Side-chain changes in a minibinder against an ArsR/SmtB transcription factor

The starting design is a three-helix minibinder of 64 residues that sits against an ArsR/SmtB family transcription factor from Streptomyces. All structures and effects on binding here are a model's predictions, presumably reasonable but not measured.

Target: MKNEHPSCVVIQYAARGTVPDEQLTVRDLHHRLMALTSPARMELCRHLLGEPITTSELAARLGSSEPQVSRSLRILREAGLVRSTRDGKLVRHRLATDVIRRLGHDVLATVGR

Starting design: MSDKEMIRQQVELLKKLSPRQQEVALRVLEVFYNQAARRGDEKAMRVNHDMYMAFRREIERQRQ

Computed backbone of the complex, before any changes:
């Protein structure tokens, strides 16, 4: 198949001063924002500000079921708002604070003034 | 080549870029991470994230 590991071309793009054709469309921004509309997911994000945390630990802190937390994490991860890292058999989750800090700028750039 | 070795090699190439080009590199990695996230490719998400953090560390080191 074609590109197995797009990170290998990052320097090439950077040297040319170009970013790949990535449509941060109204649809893409909408999906990201919709991930944050749930009060439950916002509360979950509060617990992701500190050290990386497992799904089980997060469920315990929230008083929620692991399936519910796992579903919420998937929604946030697919929106680019959560990054998950495997350490052995454990998966730990953290908030993508860089994406969140940029969010207001992204809204203005995407939907206009 | 392992992901760690590949990332180290890319950091060495990053050092040769201008500050403006280094900023573009970070934006490219964000795009690649978002693409991986939309398709659920956890391995690509991890590699892009690790490279992003390595690039940021190097850029911050250069400021000091």
């Amino acid at each position: 198949m074609k590109n197995e590991h797009p990170s290998c071309v990052v320097i090439q793009y950077a040297a040319r001063g170009t970013v790949p054709d990535e449509q941060l469309t109204v649809r893409d921004l909408h999906h990201r924002l919709m991930a944050l509309t749930s009060p439950a997911r916002m509360e979950l994000c509060r617990h992701l500000l500190g050290e990386p945390i497992t799904t089980s630990e997060l469920a315990a802190r929230l008083g929620s079921s692991e399936p519910q937390v796992s579903r919420s994490l998937r929604i946030l991860r697919e929106a680019g708002l959560v990054r998950s890292t495997r350490d052995g058999k454990l998966v730990r989750h953290r908030l993508a604070t860089d994406v969140i800090r940029r969010l207001g700028h992204d809204v203005l750039a995407t939907v206009g003034r | 080549m392992s992901d760690k070795e590949m990332i180290r090699q890319q950091v060495e190439l990053l050092k040769k870029l201008s500050p403006r080009q280094q900023e573009v590199a970070l934006r490219v990695l964000e795009v690649f991470y978002n693409q991986a996230a939309r398709r659920g490719d956890e391995k690509a998400m991890r590699v892009n994230h690790d490279m992003y953090m390595a690039f940021r560390r190097e850029i911050e080191r250069q400021r000091q």

The binder's L13, L14, L17 and F55 gather around I11 on the target's first helix. From the binder's second helix, V28, L29 and F32 cover target V10, with V28 and F32 also reaching the following loop at P20. The binder's N34 and R38 make polar contacts with target R32 and D28, while Y33 and H49 rest on target R83. Each mutant is built on, and compared with, the best design so far, called the template.

Could Y52M give the binder a tighter hold on the target? No, the predicted hold stays similar, and the template stands. In helix 3, tyrosine grazes target D98, whereas methionine lies against target R83. Losses elsewhere, including the hydrogen bond from binder Y33 to the backbone of target V82, may offset that contact.

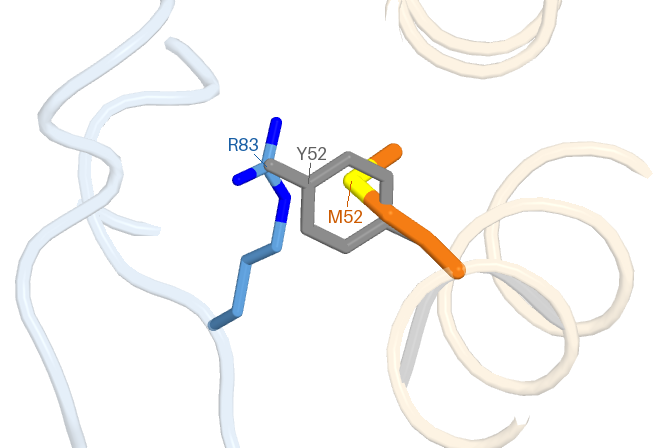
Y52M beside target R83, with the old side chain gray, the new one orange and target residues blue. The close-ups each come from a single predicted structure, whose polar contacts are dashed; only those that persist from model to model count as bonds in the text.

Does the A25V+F32A mutant hold onto the target as well as before? No, it is predicted to hold far less well, and no reliable placement emerges. Alanine removes the ring covering target P6, S7, V9, V10, Y13 and P20, while valine adds bulk near target V10 and A14. Either could be responsible.

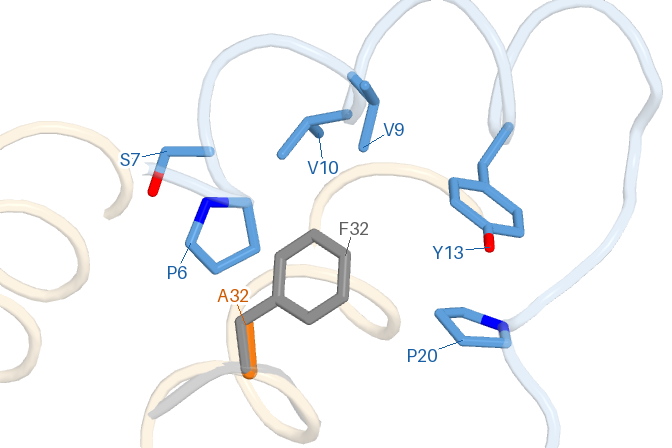
F32A overlaid on the template's pose, with target P6, S7, V9, V10, Y13 and P20.

Should A25V alone go into an affinity-maturation round? No; it greatly undermines predicted binding, even with binder F32 intact. A25, in helix 2, only brushes target V10 and A14, yet valine leaves the complex uncertain. The gap probably has no room for a branched side chain.

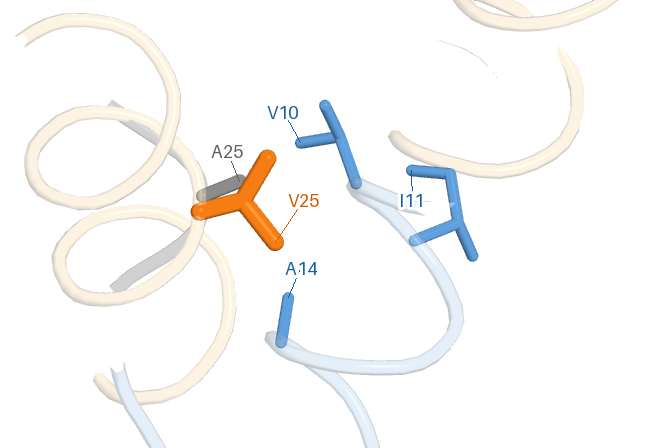
A25V overlaid on the template's pose, with target V10, I11 and A14.

What is the expected binding outcome of D3E? Probably unchanged binding, so the change is left out. Neither acid makes a lasting target contact from this spot in helix 1, although binder Y33 loses its hydrogen bond to target V82.

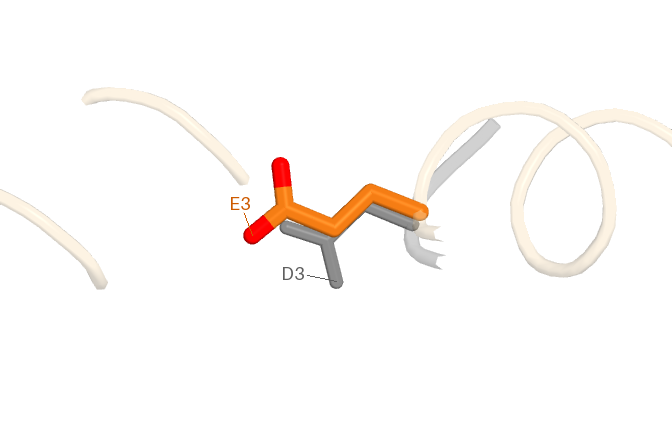
D3E, with no target residue near enough to draw.

Is Q21L+V28W+Q35N+H49N at least as good as the template? Yes, it is predicted to surpass it by far and becomes the new template. In helix 2, W28 keeps valine's contacts with target V10, Y13, V19 and P20, and adds packing and a backbone hydrogen bond at target T18. Its broad ring and NH group plausibly suit this loop. Binder L21 gives up a hydrogen bond to target A15, N35 loses a faint contact with target D21, and N49 eases away from target R83. The binder also shifts, and no single change can take the credit.

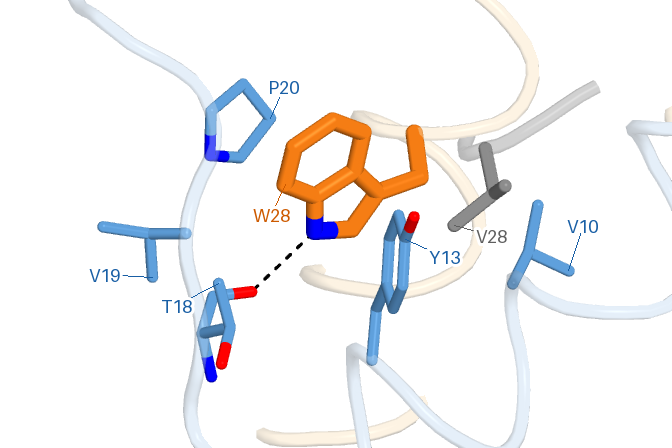
V28W among target V10, Y13, T18, V19 and P20.

What happens to binding if A25M+L29W+F32W+V47T is introduced? Predicted binding decreases sharply, with no dependable arrangement of the pair. Three binder residues facing target V10 all grow, which suggests crowding. Threonine also puts a polar group where binder V47 rests on target H5.

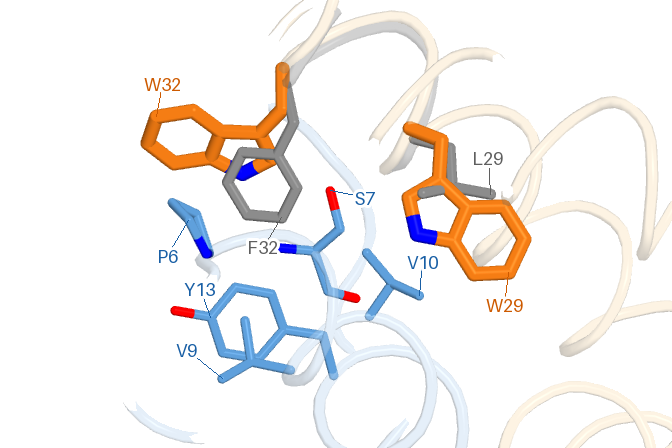
F32W and L29W overlaid on the template's pose, with target P6, S7, V9, V10 and Y13.

Could L17F+F32L+R38S+E42K tighten the hold? No, the modelled hold is far looser. In the template, L17 meets target I11 and A15, F32 covers the start of that target helix, R38 pairs with target D28, and E42 touches target S84. Altered shape or charge could each matter, but the mutant's position is too uncertain to tell.

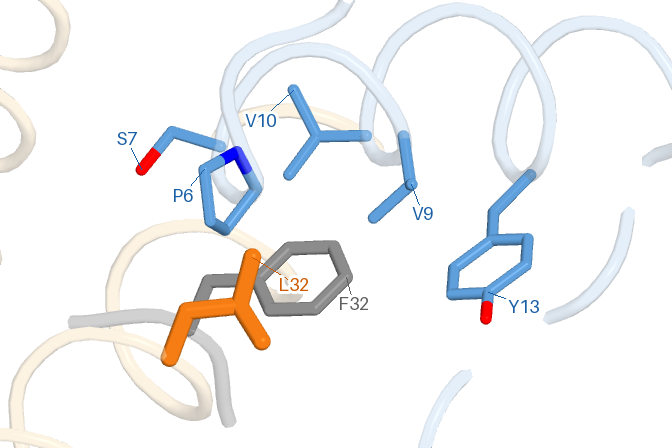
F32L beside target P6, S7, V9, V10 and Y13.

Does the N49Y mutant hold on as well as before? Yes, and it is predicted to hold better, so it becomes the template. Asparagine scarcely reaches target R83 and D98. Tyrosine extends from helix 3 to lie against target R83, A96 and D98, hydrogen bonding to both the backbone and side chain of D98. A ring tipped with a hydroxyl seems well matched to this partly polar patch.

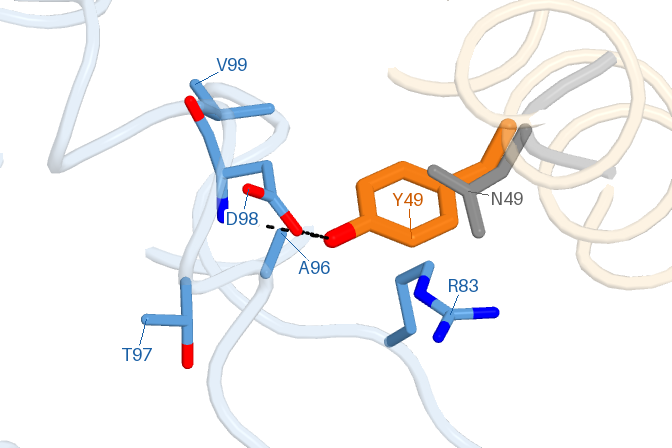
N49Y with target R83, A96, T97, D98 and V99.

Should L21Q+R27K+R38E+V47F be carried into affinity maturation? No; it severely undermines predicted binding and yields no trustworthy complex. R38E replaces a residue touching target H31 with an acid that target D28 and E78 may repel. The other changes, near target A14, P20 and H5 respectively, could also contribute.

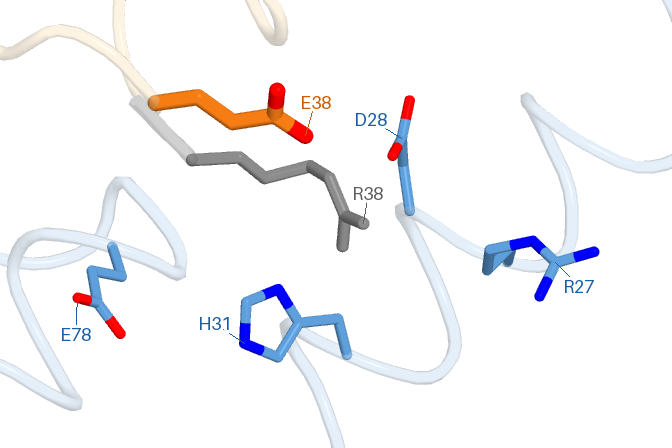
R38E with target R27, D28, H31 and E78.

What outcome is expected for L21Q+W28V+L29N+Y49H? Probably much diminished binding. The binder shifts, V28 lacks tryptophan's bond to target T18, and H49 keeps none of tyrosine's contacts. Binder N29 sets a polar amide against the hydrophobic target V10. Binder Q21 regains its bond to target A15, apparently too little to compensate.

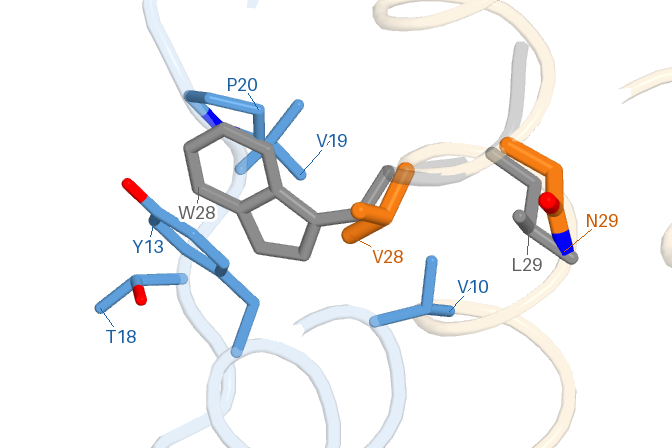
W28V and L29N with target V10, Y13, T18, V19 and P20.

Does E30D+A37V+Y49M+R56A clear the bar set by the template? No, it is predicted to fall far short. The binder moves, and M49 lies against target S84, T85 and R94, without tyrosine's bonds to target D98. Binder V37 loses touch with target E78, and A56 makes no lasting contact. Binder D30 gains salt bridges to target R83 and R94 but nears the like-charged D98, so new charge pairs alone do not ensure a gain.

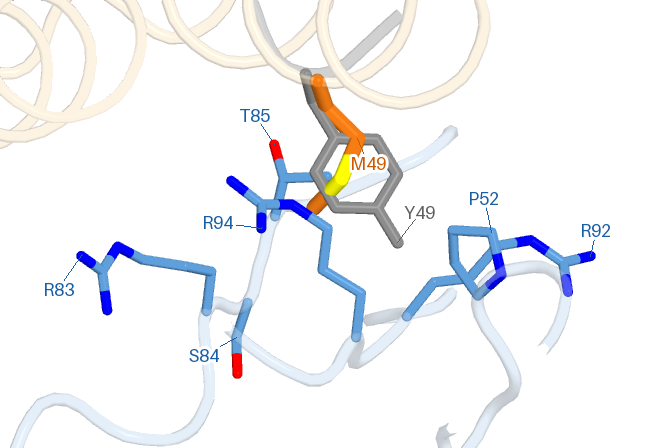
Y49M with target R83, S84, T85 and R94.

What happens to binding with E30M+M51Q? Predicted binding stays put, as does the template. Binder M30 trades a faint contact with target R102 for packing against target V99, and Q51 hydrogen bonds to target S7, where methionine only rests. Binder V47 meanwhile leaves target H5, perhaps balancing the exchange.

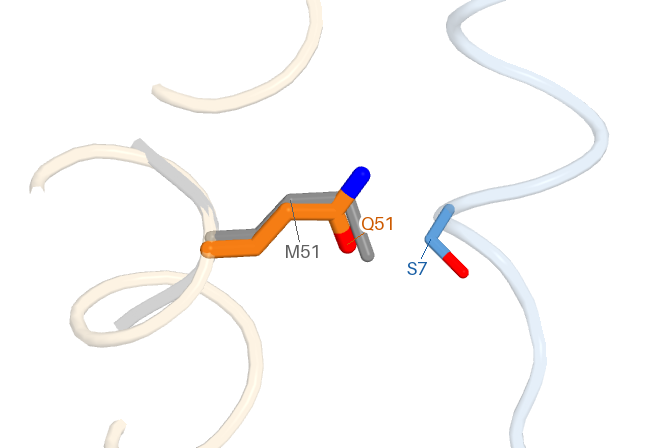
M51Q beside target S7.

Could L13Y+A25W+W28F+V47Q give a tighter hold? No, a far looser one is predicted, with no clear binding position. Tryptophan probably overfills the space at binder position 25, and F28 lacks the NH needed to bond to target T18. The other changes add polarity beside target I11 and H5, and their share is unknown.

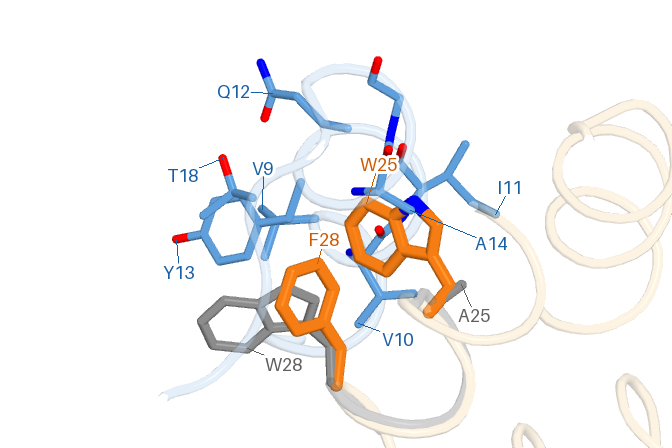
W28F and A25W overlaid on the template's pose, with target V10, Y13, A14 and T18.

Does L17I+R38Y hold on as well as the template? No, it is expected to hold far less well, and cannot be placed reliably. Isoleucine branches closer to the backbone, which may spoil the binder loop's fit against target I11 and A15. Tyrosine replaces a flexible, charged side chain beside target H31 with a rigid ring. The two effects cannot be separated.

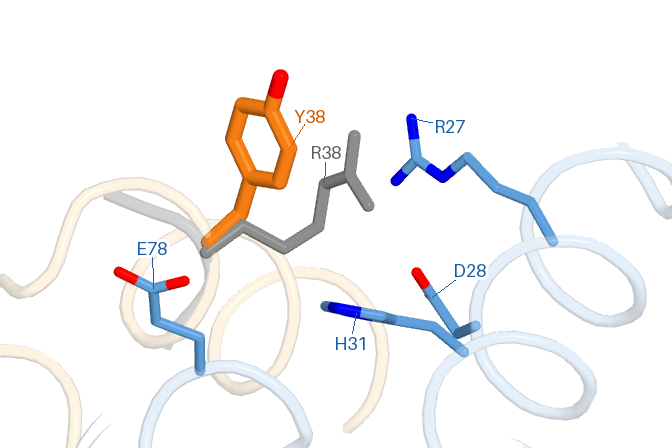
R38Y overlaid on the template's pose, with target R27, D28, H31 and E78.

Should V31L go into an affinity-maturation round? It is optional; predicted binding seems unaffected, and the template keeps valine. Leucine in helix 2 still touches target P20 and also reaches target L24, but the added contact brings no evident benefit.

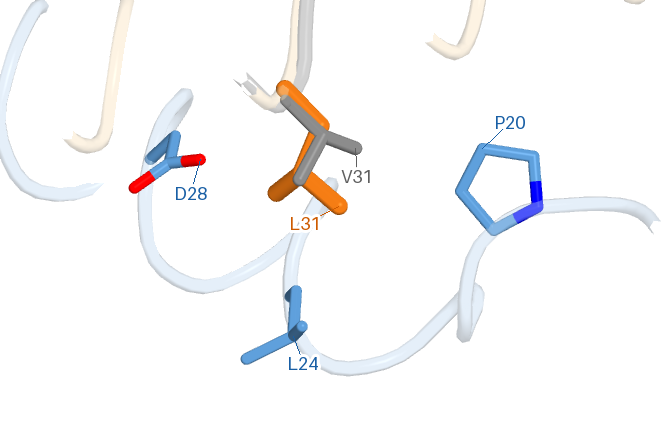
V31L with target P20, L24 and D28.

What is the expected outcome of L21I+A25V+E42D+D50R? Probably greatly diminished binding, and the complex is poorly defined. A25V, harmful alone in the starting design, may suffice to explain it. Shortening binder E42 could also strain its salt bridge to target R77, and R50 brings positive charge near target R83. The replaced L21 has only light contacts around target A14.

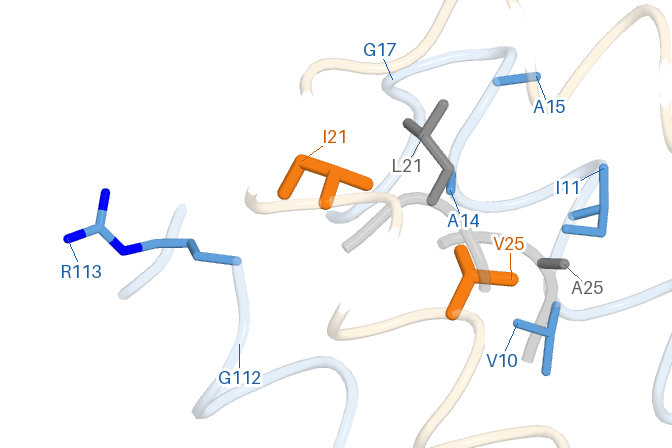
L21I and A25V with target V10, I11, A14, A15 and G17.

Is M51Q alone at least as good as the template? Yes, it is predicted to match it, and the template stays. This time glutamine only skims target S7, and binder F32 and N48 lose their contacts with that serine. The details at this spot appear to matter little.

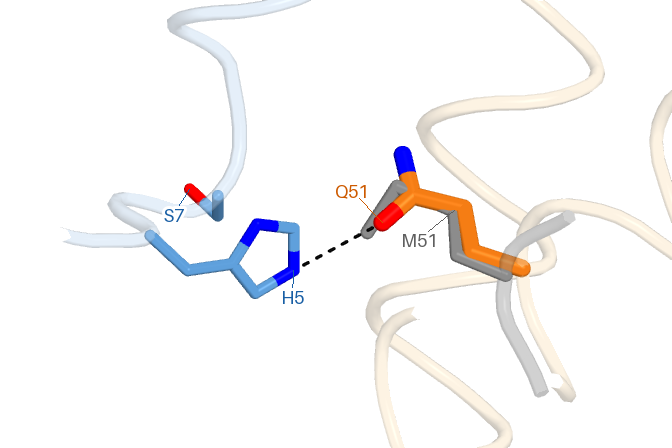
M51Q with target H5 and S7.

What happens to binding if L21Q+E30M is introduced? Predicted binding increases, and both changes are kept. Where leucine only brushes the target, Q21 rests on target A14 and hydrogen bonds to the backbone of A15. Binder M30 lightly touches target R32 and V99 instead of R102. Since E30M makes little difference alongside M51Q, the restored hydrogen bond is a plausible cause, though neither change is tested alone.

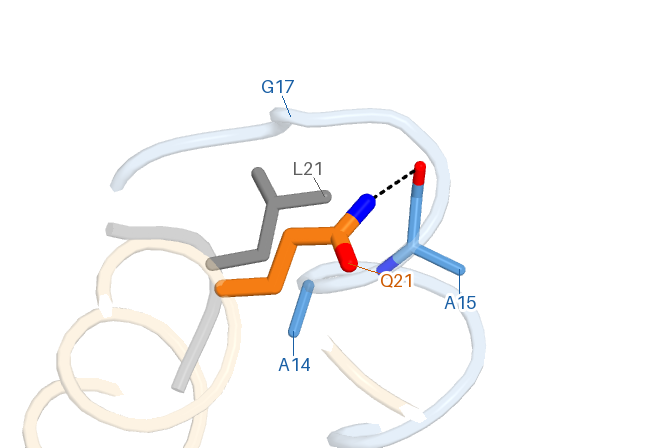
L21Q with target A14, A15 and G17.

This last mutant is the best overall. It differs from the start by V28W+E30M+Q35N+H49Y and is predicted to bind far better, with a confidently modelled interface.

Final design: MSDKEMIRQQVELLKKLSPRQQEVALRWLMVFYNNAARRGDEKAMRVNYDMYMAFRREIERQRQ

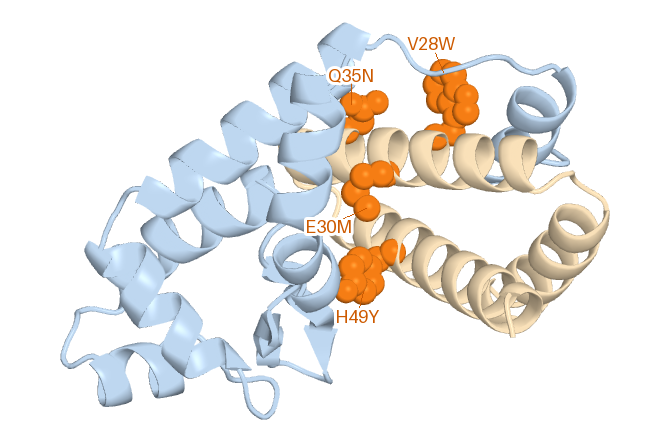
The final complex, with the target pale blue, the binder pale orange and side chains that differ from the start as orange spheres.

The predictions favor a binder that covers target V10 and I11 with hydrophobic side chains, here L13, L14, L17, L29, F32 and F55, while keeping a small alanine at 25. They also favor residues that both pack and hydrogen bond to the target backbone: tyrosine at 49 for target D98 and, on evidence from combined changes, tryptophan at 28 for target T18 and glutamine at 21 for target A15. Binder R38 and E42 complement target D28 and R77, while positions 3, 31, 51 and 52 tolerate the single changes tried. The clearest thing to avoid is extra bulk at 25. Replacing binder L17, L29, F32 or R38 also looks risky, although each is changed only in combination.